Mutating a minibinder against histidinol-phosphatase

The target is a histidinol-phosphatase from Marinilabiliaceae, possibly a single domain of the protein, and the binder is an 81-residue minibinder. All structures and outcomes here come from a computer model and remain untested by experiment.

Target sequence: MEKSWANYHGHSFYCDGQGVPEDYVLKAIELGMNTIGVSSHAPVPFTTDWNMLSEKLPVYIKDLADLKVKYKNQINLLSAMEVDYIPSVAGPHHPRIPNASLDYTVGSVHFVDAFEDDAPFSIDDATPRFVKGMDEIFGGDIRKIIKRYFDLQKEMLEKDPPKILGHPDKIRMHNRNRFFFDETADWYLEEVRSTLKLAAEKEVIVEINTKYFEAAEYTFPSSTHFKWMAQNKIPVTLNSDAHKPENLLSGFMEVAELLLENNIKHLWQYNNQAGDFVPKNFEKDGIEW

Starting design: MSLYEKLKELFIRMDQDVKDNAKDEEDWFAFLSKYQKAAQDVKESGLTEETRKELEEVAKELEEILGSENEKYKELKKLIS

Backbone model:
């Protein structure tokens, strides 16, 4: 049986991605992909540099619906969104999210608090703003930010679970080579692994995010957890978090090989007949559909 | 302040400039990782022939991103001179 890939986390010009959704569909067809989900950043009720404007949401949904019809005999296109979880404000099942028009959601924590002037504190900003938030909001204590980040993800998993948990340790993105804290410390391992275990208990699929693998051999979650995840039967899927069409499969072969080396033998894939994600065997060159 | 602490302080001040001038986020993240590795190697081993070479490579990349007249590039060159 011929092997191919799918990607369930990627963006478009409706948010901070480059290119219209059709550019991603066409690239996915060129790459021989089985399935592509377009999952632009959902609106939030405040201004950001990366979230979809609320007035664009109906156009986004219609555009994807039209593309599904146009390309139905060439690729399986799924309609999705990456949804921020912010307690009481935003989340995968918040009324502003058009779940009836989506095949799935990716739930992510990007915002962990706010500054005194109500400006959001995002873990995705450059290091000076991350340090400013640490100093001004968390008393200079990196462990408090880490705990807050994972507590928010656990809250989402308990109260408002997505289908896919996005890049669940992305807060480490500034921490290559233990620059700010030791990722091998028991307290940190407990934060990550208790969150992944809760995701599995809630039947939420954990994203293996490859966005920075080619740049720096980085995955989210870190590959140091892969053997533990296999032993604990954490359901996973492989995503590039592409912001350009050419990045749709970035790092997939190499990370799939790492997953196999660490005894992760299944990747969860959307199945149209089931209307849900199911586990599939894979090799380094693709999913066995 | 030790050389490591000076490198860390400089990194925190330069990161936004690198993000703003790199070709994309992947190139920004690649530079971030190289700088952090070089700084950590200095923390562990001090300024050796090997760690100096790492820092000089990082400085060359920083010059390509920010230009030779950039203040943060000049600070890095001064720290490793």
């Amino acid at each position: 049986m011929e092997k191919s890939w799918a990607n369930y986390h990627g963006h478009s010009f409706y948010c901070d991605g480059q290119g219209v959704p059709e550019d991603y569909v066409l690239k996915a067809i060129e790459l021989g992909m089985n399935t592509i989900g377009v999952s632009s950043h959902a609106p939030v009720p405040f201004t950001t540099d990366w979230n979809m404007l609320s007035e664009k949401l109906p156009v986004y949904i219609k555009d994807l619906a039209d593309l599904k019809v146009k390309y139905k005999n060439q690729i399986n296109l799924l309609s999705a969104m990456e949804v921020d979880y912010i307690p009481s404000v935003a989340g995968p099942h918040h009324p502003r999210i058009p779940n009836a028009s989506l095949d799935y959601t990716v739930g992510s924590v990007h915002f962990v608090d706010a500054f005194e002037d109500d400006a959001p504190f995002s873990i995705d900003d450059a290091t000076p703003r991350f340090v400013k938030g640490m100093d001004e909001i968390f008393g200079g204590d990196i462990r408090k930010i880490i705990k807050r980040y994972f507590d928010l993800q656990k809250e989402m998993l308990e109260k408002d679970p997505p289908k896919i948990l996005g890049h669940p340790d992305k807060i480490r993105m500034h921490n290559r080579n233990r620059f700010f804290f030791d990722e091998t410390a028991d307290w940190y391992l407990e934060e990550v692994r208790s969150t992944l275990k809760l995701a599995a208990e809630k039947e939420v699929i954990v994203e293996i995010n490859t966005k920075y693998f080619e740049a720096a051999e980085y995955t989210f979650p870190s590959s140091t957890h892969f053997k533990w995840m296999a032993q604990n039967k954490i359901p996973v899927t492989l995503n590039s978090d592409a912001h350009k069409p050419e990045n749709l499969l970035s790092g997939f072969m190499e990370v799939a090989e790492l997953l196999l080396e660490n005894n992760i033998k299944h990747l969860w894939q959307y199945n149209n007949q089931a209307g849900d994600f199911v586990p599939k065997n894979f090799e380094k060159d693709g999913i066995e559909w | 302040m030790s050389l490591y602490e000076k490198l860390k302080e400089l990194f925190i001040r330069m990161d936004q400039d690198v993000k703003d001038n790199a070709k994309d986020e992947e190139d920004w993240f690649a530079f971030l990782s190289k700088y952090q590795k070089a700084a950590q190697d200095v923390k562990e081993s001090g300024l050796t022939e090997e760690t100096r070479k790492e820092l000089e490579e990082v400085a060359k990349e920083l010059e390509e991103i920010l230009g030779s007249e950039n203040e943060k590039y000049k600070e890095l060159k001064k720290l490793i001179s």

The starting design meets the target with two helices and the loop between them. On helix 1, binder Lys8, Phe11, Ile12, Asp15 and Gln16 lie across target Ala126, Thr127, Pro128, Val131, Phe179 and Phe180. Binder Asp24, in the loop, forms a salt bridge with target Lys244, and Glu25, at the start of helix 2, forms one with target Lys211. The rest of helix 2 runs past target Met173, His174, Arg176, Asn177 and Phe179 and a loop carrying Tyr212, Ala215, Ala216 and Tyr218.

Every mutation is in the binder, and all residues numbered above 81 are the target's. Each round is compared with the baseline, the best design up to that point.

1. What happens with Tyr4→Phe and Phe29→His? Tyr4, in helix 1, only grazes target Phe179, while Phe29, in helix 2, rests against Met173, Tyr212, Ala216 and Tyr218. Prediction: Affinity falls, and the starting design remains the baseline. Phe4 settles against Phe179, but His29 keeps only Met173 and Tyr212. A smaller, more polar ring probably suits this largely nonpolar patch less well, though the two mutations cannot be judged separately.

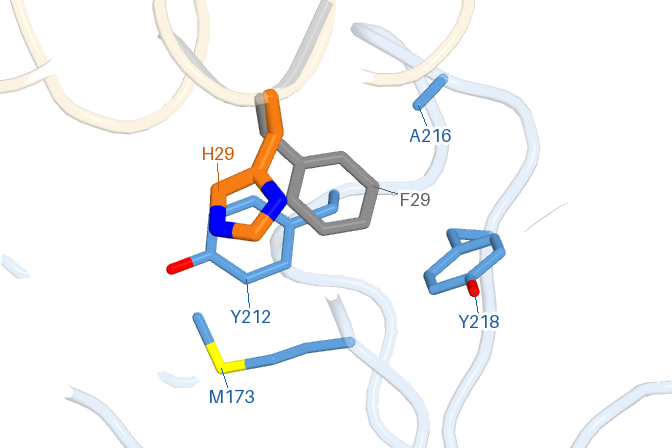
Phe29→His beside target Met173, Tyr212, Ala216 and Tyr218, with the old side chain gray, the new one orange and the target's residues blue. Each close-up shows one of several predicted models, with close polar atoms joined by dashes; a bond that most other predictions lack is treated as absent in the text.

2. How do Lys8→Leu and Lys19→Thr fare? In helix 1, Lys8 hydrogen bonds to the backbone of target Phe179 and lies against Phe179 and Phe180. Lys19 brushes Asp124, Asp125 and Ala126. Prediction: Binding is much weaker, so neither mutation is kept. Leu8 still meets Phe179 but loses Phe180 and the hydrogen bond, and Thr19 only skims Ala126. Lysine's reach may matter at either site, as may the positive charge that the pair removes.

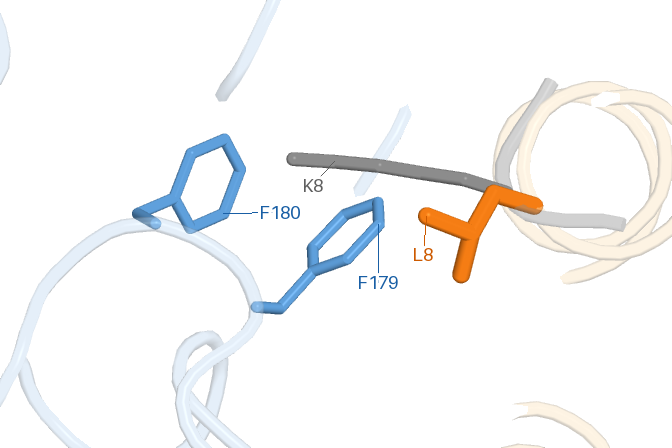
Lys8→Leu with target Phe179 and Phe180.

3. What does Ser33→Phe do? Ser33 is a small polar residue in helix 2 that touches target Arg176. Prediction: Affinity rises, and this design becomes the baseline. Phe33 keeps Arg176 and reaches Asn177, Ala216 and Tyr218, while its backbone hydrogen bonds to Asn177. The ring probably fills space between two target loops that serine leaves open. Elsewhere, binder Ile12 picks up Phe179, and the gain comes even though Lys8 loses its hydrogen bond.

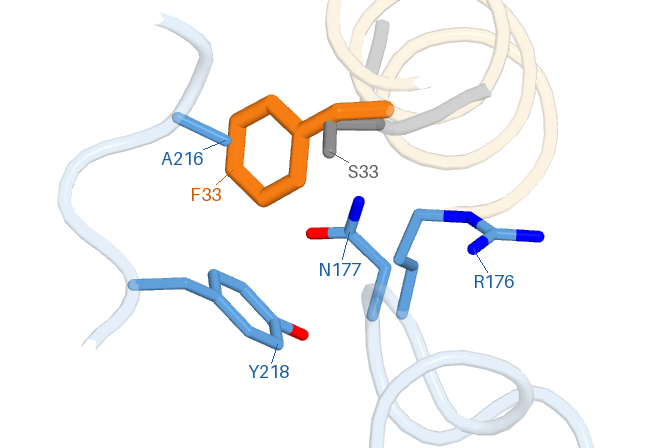
Ser33→Phe among target Arg176, Asn177, Ala216 and Tyr218.

4. What follows from Asp24→Gln and Gln36→Tyr? Asp24 makes the loop's salt bridge with target Lys244. Gln36, in helix 2, hydrogen bonds to Arg176 and sits against Arg176 and Phe179. Prediction: The pair is very damaging and is dropped. Gln24 offers Lys244 a neutral hydrogen bond in place of a charge pair. Tyr36 trades the bond to Arg176 for one to the Phe179 backbone, and binder Phe33 loses its bond to Asn177. The missing charge, the bulkier ring or both could be responsible.

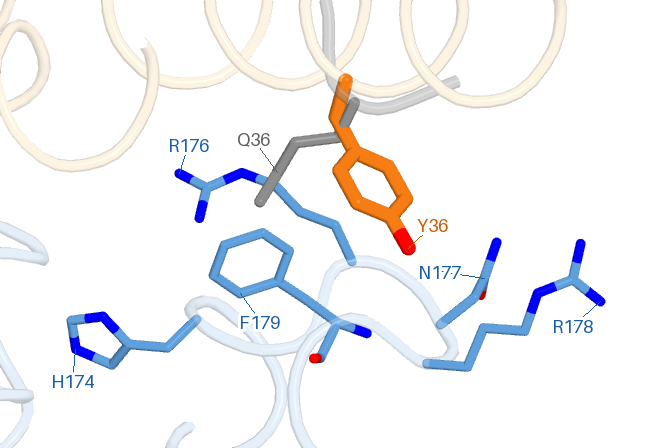
Gln36→Tyr beside target His174, Arg176, Asn177, Arg178 and Phe179.

5. What is the effect of Phe29→Trp? In the baseline, Phe29 nestles among target Met173, Arg176, Tyr212, Ala216 and Tyr218. Prediction: Affinity falls sharply, and Phe29 stays. Trp29 retains most of those partners but loses Ala216, while binder Glu26 comes off Tyr212 and Phe33 comes off Arg176. The larger indole seems to disturb its neighbors, suggesting a site that needs a particular shape as well as a hydrophobic surface.

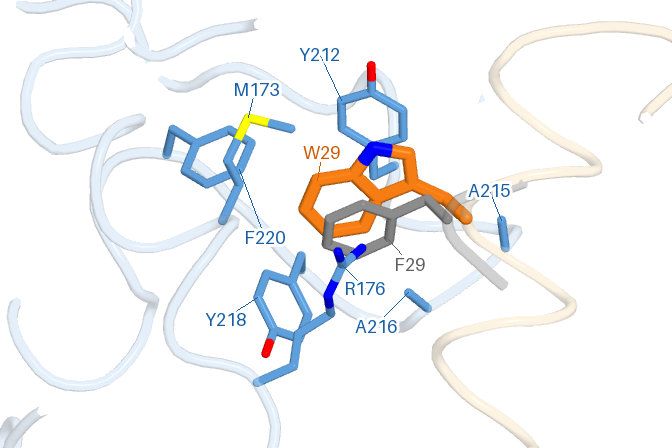
Phe29→Trp with target Met173, Arg176, Tyr212, Ala216 and Tyr218.

6. How does Leu32→His compare? Leu32, in helix 2, leans on target Arg176. Prediction: The mutation is expected to hurt, and the baseline is unchanged. His32 lies near Thr127, Met173, His174 and Arg176 without fitting closely against any of them. Contacts on helix 1 also shift, with Asp15 leaving Ala126 and Pro128. A rigid polar ring may be awkward here, taking up room without finding a hydrogen bond partner.

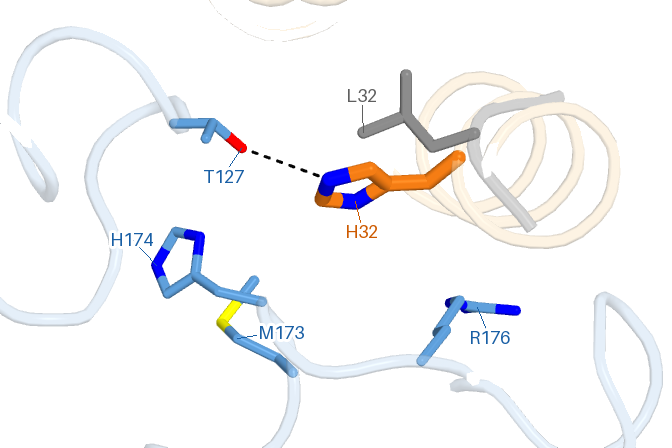
Leu32→His near target Thr127, Met173, His174 and Arg176.

7. What comes of Gln16→Ile and Glu26→Val? Gln16, in helix 1, contacts target Ala126, and Glu26, early in helix 2, lies along Lys211 and Tyr212. Prediction: Binding weakens greatly, and both mutations are discarded. Ile16 is only just in contact with Ala126, and Val26 keeps Tyr212 but loses Lys211. Both swaps replace a flexible polar side chain with a nonpolar, beta-branched one, which may reach the target less easily and favor a helix less. Their separate shares are unknown.

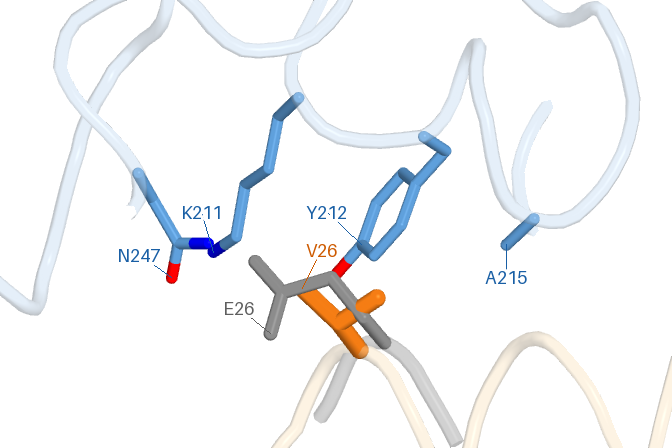
Glu26→Val beside target Lys211, Tyr212, Ala215 and Asn247.

8. What results from Phe29→Leu with Phe33→Tyr? These rings sit a turn apart on helix 2 and share target Arg176, Ala216 and Tyr218. Phe29 also covers Met173 and Tyr212, and Phe33 meets Asn177. Prediction: Affinity drops steeply, so both phenylalanines remain. Leu29 holds only Tyr212. Tyr33 keeps Arg176 and Ala216 but loses Tyr218 and Asn177, including the backbone hydrogen bond. Leucine may underfill its site, and the added hydroxyl may be hard to accommodate, but neither is tested alone.

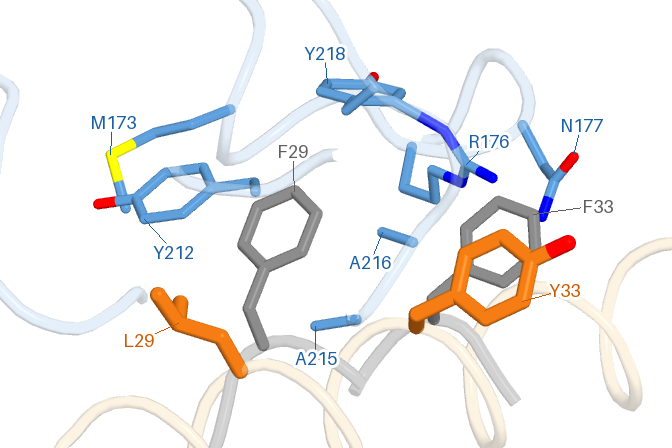
Phe29→Leu and Phe33→Tyr with target Met173, Arg176, Asn177, Tyr212, Ala216 and Tyr218.

9. How does the design respond to Asp15→Arg and Gln16→Met? Asp15, in helix 1, hydrogen bonds to both the backbone and side chain of target Thr127 and lies against Ala126, Thr127 and Pro128. Gln16 touches Ala126. Prediction: The pair is expected to hurt badly and is not carried forward. The model cannot place this binder reliably, so there are no new contacts to interpret. Aspartate is well suited to accepting hydrogen bonds at the start of a target helix, a role that long, positive arginine cannot fill. Met16 may also contribute.

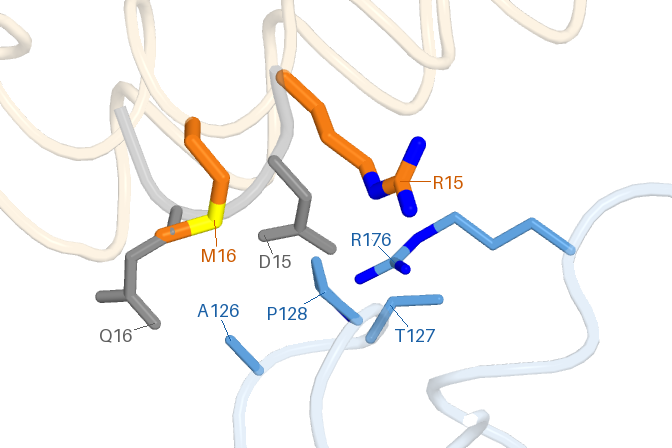
Asp15→Arg and Gln16→Met with target Ala126, Thr127, Pro128 and Arg176.

10. What about Asp24→Asn and Ala30→Gln? Asp24 pairs with the charge of target Lys244, and Ala30, in helix 2, sits against Ala215. Prediction: Binding is far weaker, and the baseline stands. Asn24 makes only faint contact with Lys244, while Gln30 stays on Ala215 and adds a hydrogen bond to its backbone. As in round 4, removing the charge at position 24 accompanies a large decline. That points to the salt bridge, although a second mutation is present each time.

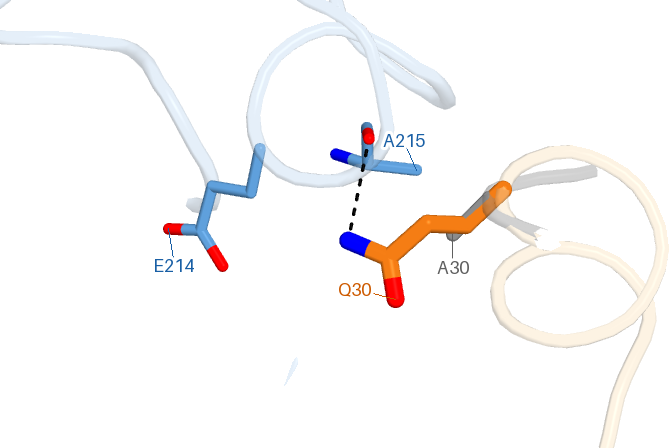
Ala30→Gln next to target Glu214 and Ala215.

11. Where do Asp15→His and Gln36→Trp lead? Asp15 ties helix 1 to target Thr127 through hydrogen bonds, and Gln36 bonds helix 2 to Arg176 while touching Phe179. Prediction: The combination is severely damaging and is set aside. The binder's position on the target is again too uncertain to read contacts from. Histidine lacks aspartate's negative charge, and tryptophan is far bulkier than glutamine. Either explanation would agree with rounds 4 and 9, without singling out a cause.

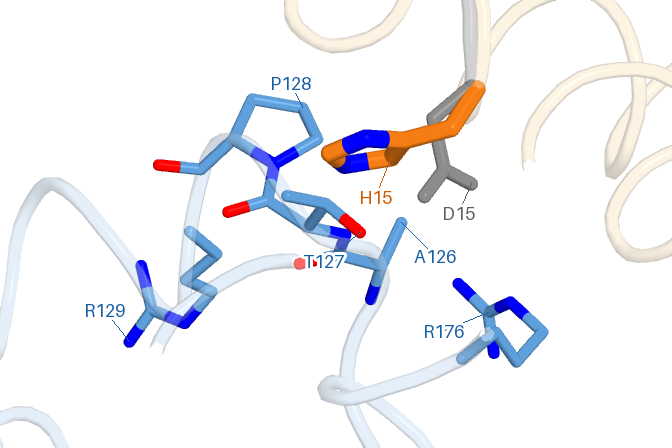
Asp15→His, with the variant laid onto the earlier design's pose, near target Ala126, Thr127, Pro128, Arg129 and Arg176.

12. What changes with Phe33→Lys? Phe33 lies among target Arg176, Asn177, Ala216 and Tyr218, with its backbone bonded to Asn177. Prediction: There is a large fall in affinity, and Phe33 is retained. Lys33 preserves the backbone bond, still touches Ala216 and Tyr218, and adds a hydrogen bond to the Ala216 backbone. However, it no longer packs against Arg176 or Asn177. A thin, positive side chain beside arginine is probably a poor substitute for a broad, neutral ring, even with the extra bond.

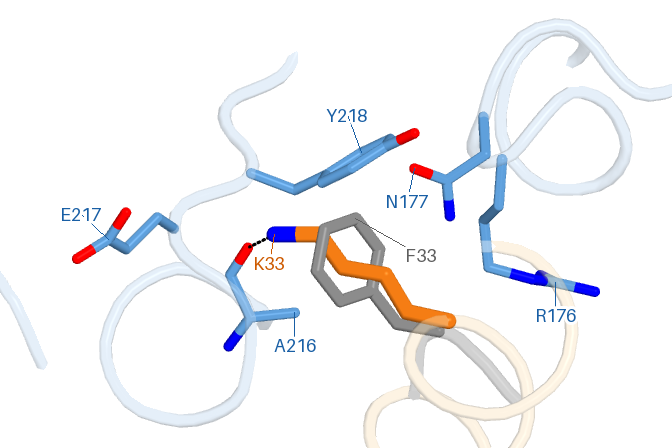
Phe33→Lys among target Arg176, Asn177, Ala216, Glu217 and Tyr218.

13. What is the outcome of Glu26→Gln and Leu32→Gly? Both are in helix 2, where Glu26 rests on target Lys211 and Tyr212, and Leu32 on Arg176. Prediction: Binding is stronger, and the pair joins Phe33 in the new baseline. Gln26, whose amide can donate a hydrogen bond where glutamate cannot, bonds to the Lys211 backbone. Gly32 scarcely meets Arg176. On helix 1, Lys8 regains its bond to Phe179 and Ile12 gains Thr127 and Val131, though Asp15 leaves Ala126 and Pro128. The new bond at position 26 may help, or removing bulk at position 32 may let the binder settle. Neither mutation can be credited alone.

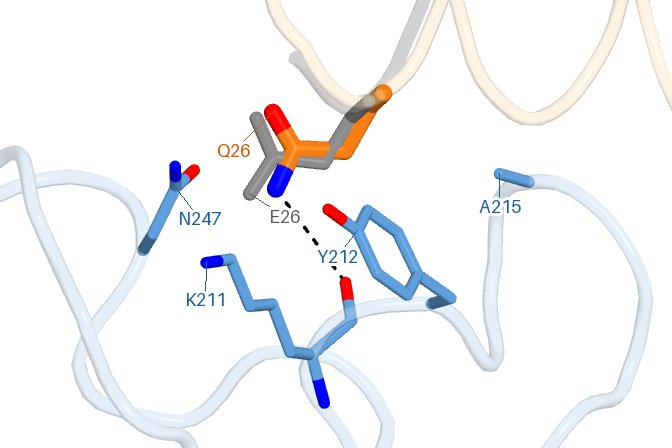
Glu26→Gln beside target Lys211, Tyr212, Ala215 and Asn247.

14. How do Lys19→Met and Gln40→Met turn out? In this baseline, Lys19 on helix 1 hydrogen bonds to the backbone of target Asp124 and touches Ala126. Gln40, on helix 2, is loosely in contact with Asn177 and Arg178. Prediction: Affinity is about the same, and the baseline is not replaced. Met19 keeps Ala126 without the hydrogen bond, and Met40 lies against Asn177 and Phe179. Binder Glu44 loses its salt bridge with Arg178, so added packing may simply offset lost polar contacts.

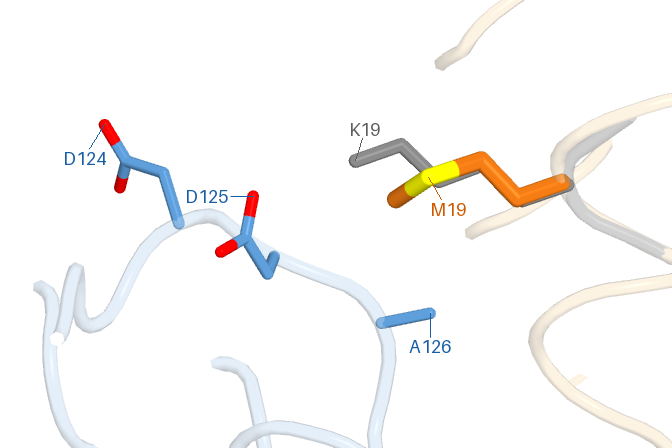
Lys19→Met near target Asp124, Asp125 and Ala126.

15. What do Tyr35→Met and Gln40→Met bring? Tyr35, in helix 2, has no lasting contact with the target, and Gln40 skims Asn177 and Arg178. Prediction: The pair is tolerated, with no clear gain, and is not adopted. Met35 likewise has no steady partner, while Met40 rests on Phe179. Binder Asp15 gains a salt bridge with Arg176, but Glu44 again loses its bridge to Arg178, and Phe11 leaves Thr127 and Phe179. These gains and losses may roughly cancel.

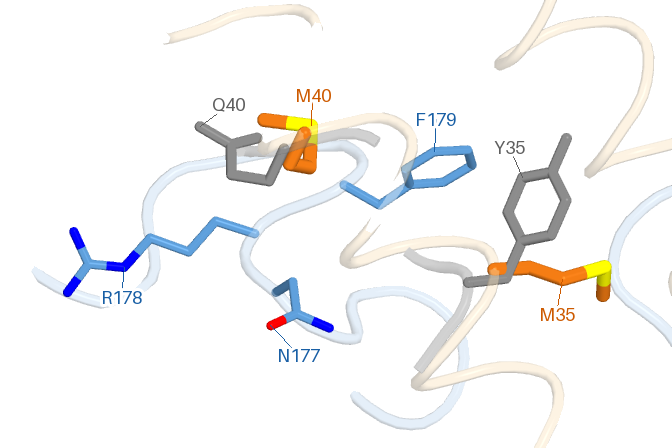
Tyr35→Met and Gln40→Met with target Asn177, Arg178 and Phe179.

The best design is the one from round 13, carrying Glu26→Gln, Leu32→Gly and Ser33→Phe. It is predicted to bind more strongly than the starting design, and its interface is modelled with confidence.

Final design: MSLYEKLKELFIRMDQDVKDNAKDEQDWFAFGFKYQKAAQDVKESGLTEETRKELEEVAKELEEILGSENEKYKELKKLIS

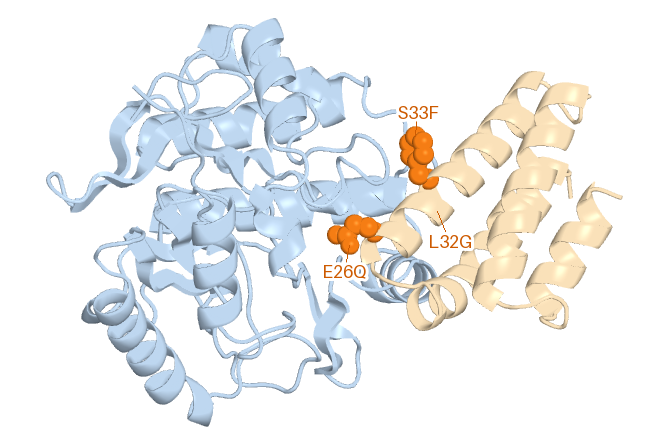
The whole final complex, with the target pale blue, the binder pale orange and the side chains that differ from the start as orange spheres.

What the predictions favor most clearly is phenylalanine at binder positions 29 and 33, covering target Met173, Arg176, Asn177, Tyr212, Ala216 and Tyr218. Single mutations argue against tryptophan at 29 and against serine or lysine at 33. Histidine or leucine at 29 and tyrosine at 33 also fare poorly, though only as members of pairs.

Around this aromatic core, paired mutations support keeping Asp15 at target Thr127, Asp24 opposite Lys244, and glutamine rather than a large ring at 36 beside Arg176. Glutamine at 26, bonded to the Lys211 backbone, is favored together with glycine at 32, whereas histidine at 32 is expected to hurt. On helix 1, Lys8, Phe11 and Ile12 cover target Thr127, Val131 and Phe179 between them, although Phe11 and Ile12 are never varied. Positions 19, 35 and 40 appear to accept methionine without benefit. Overall, the predictions favor closely fitting rings and well-placed polar groups, and warn against giving up the acidic anchors or assuming that more bulk or one more hydrogen bond will help.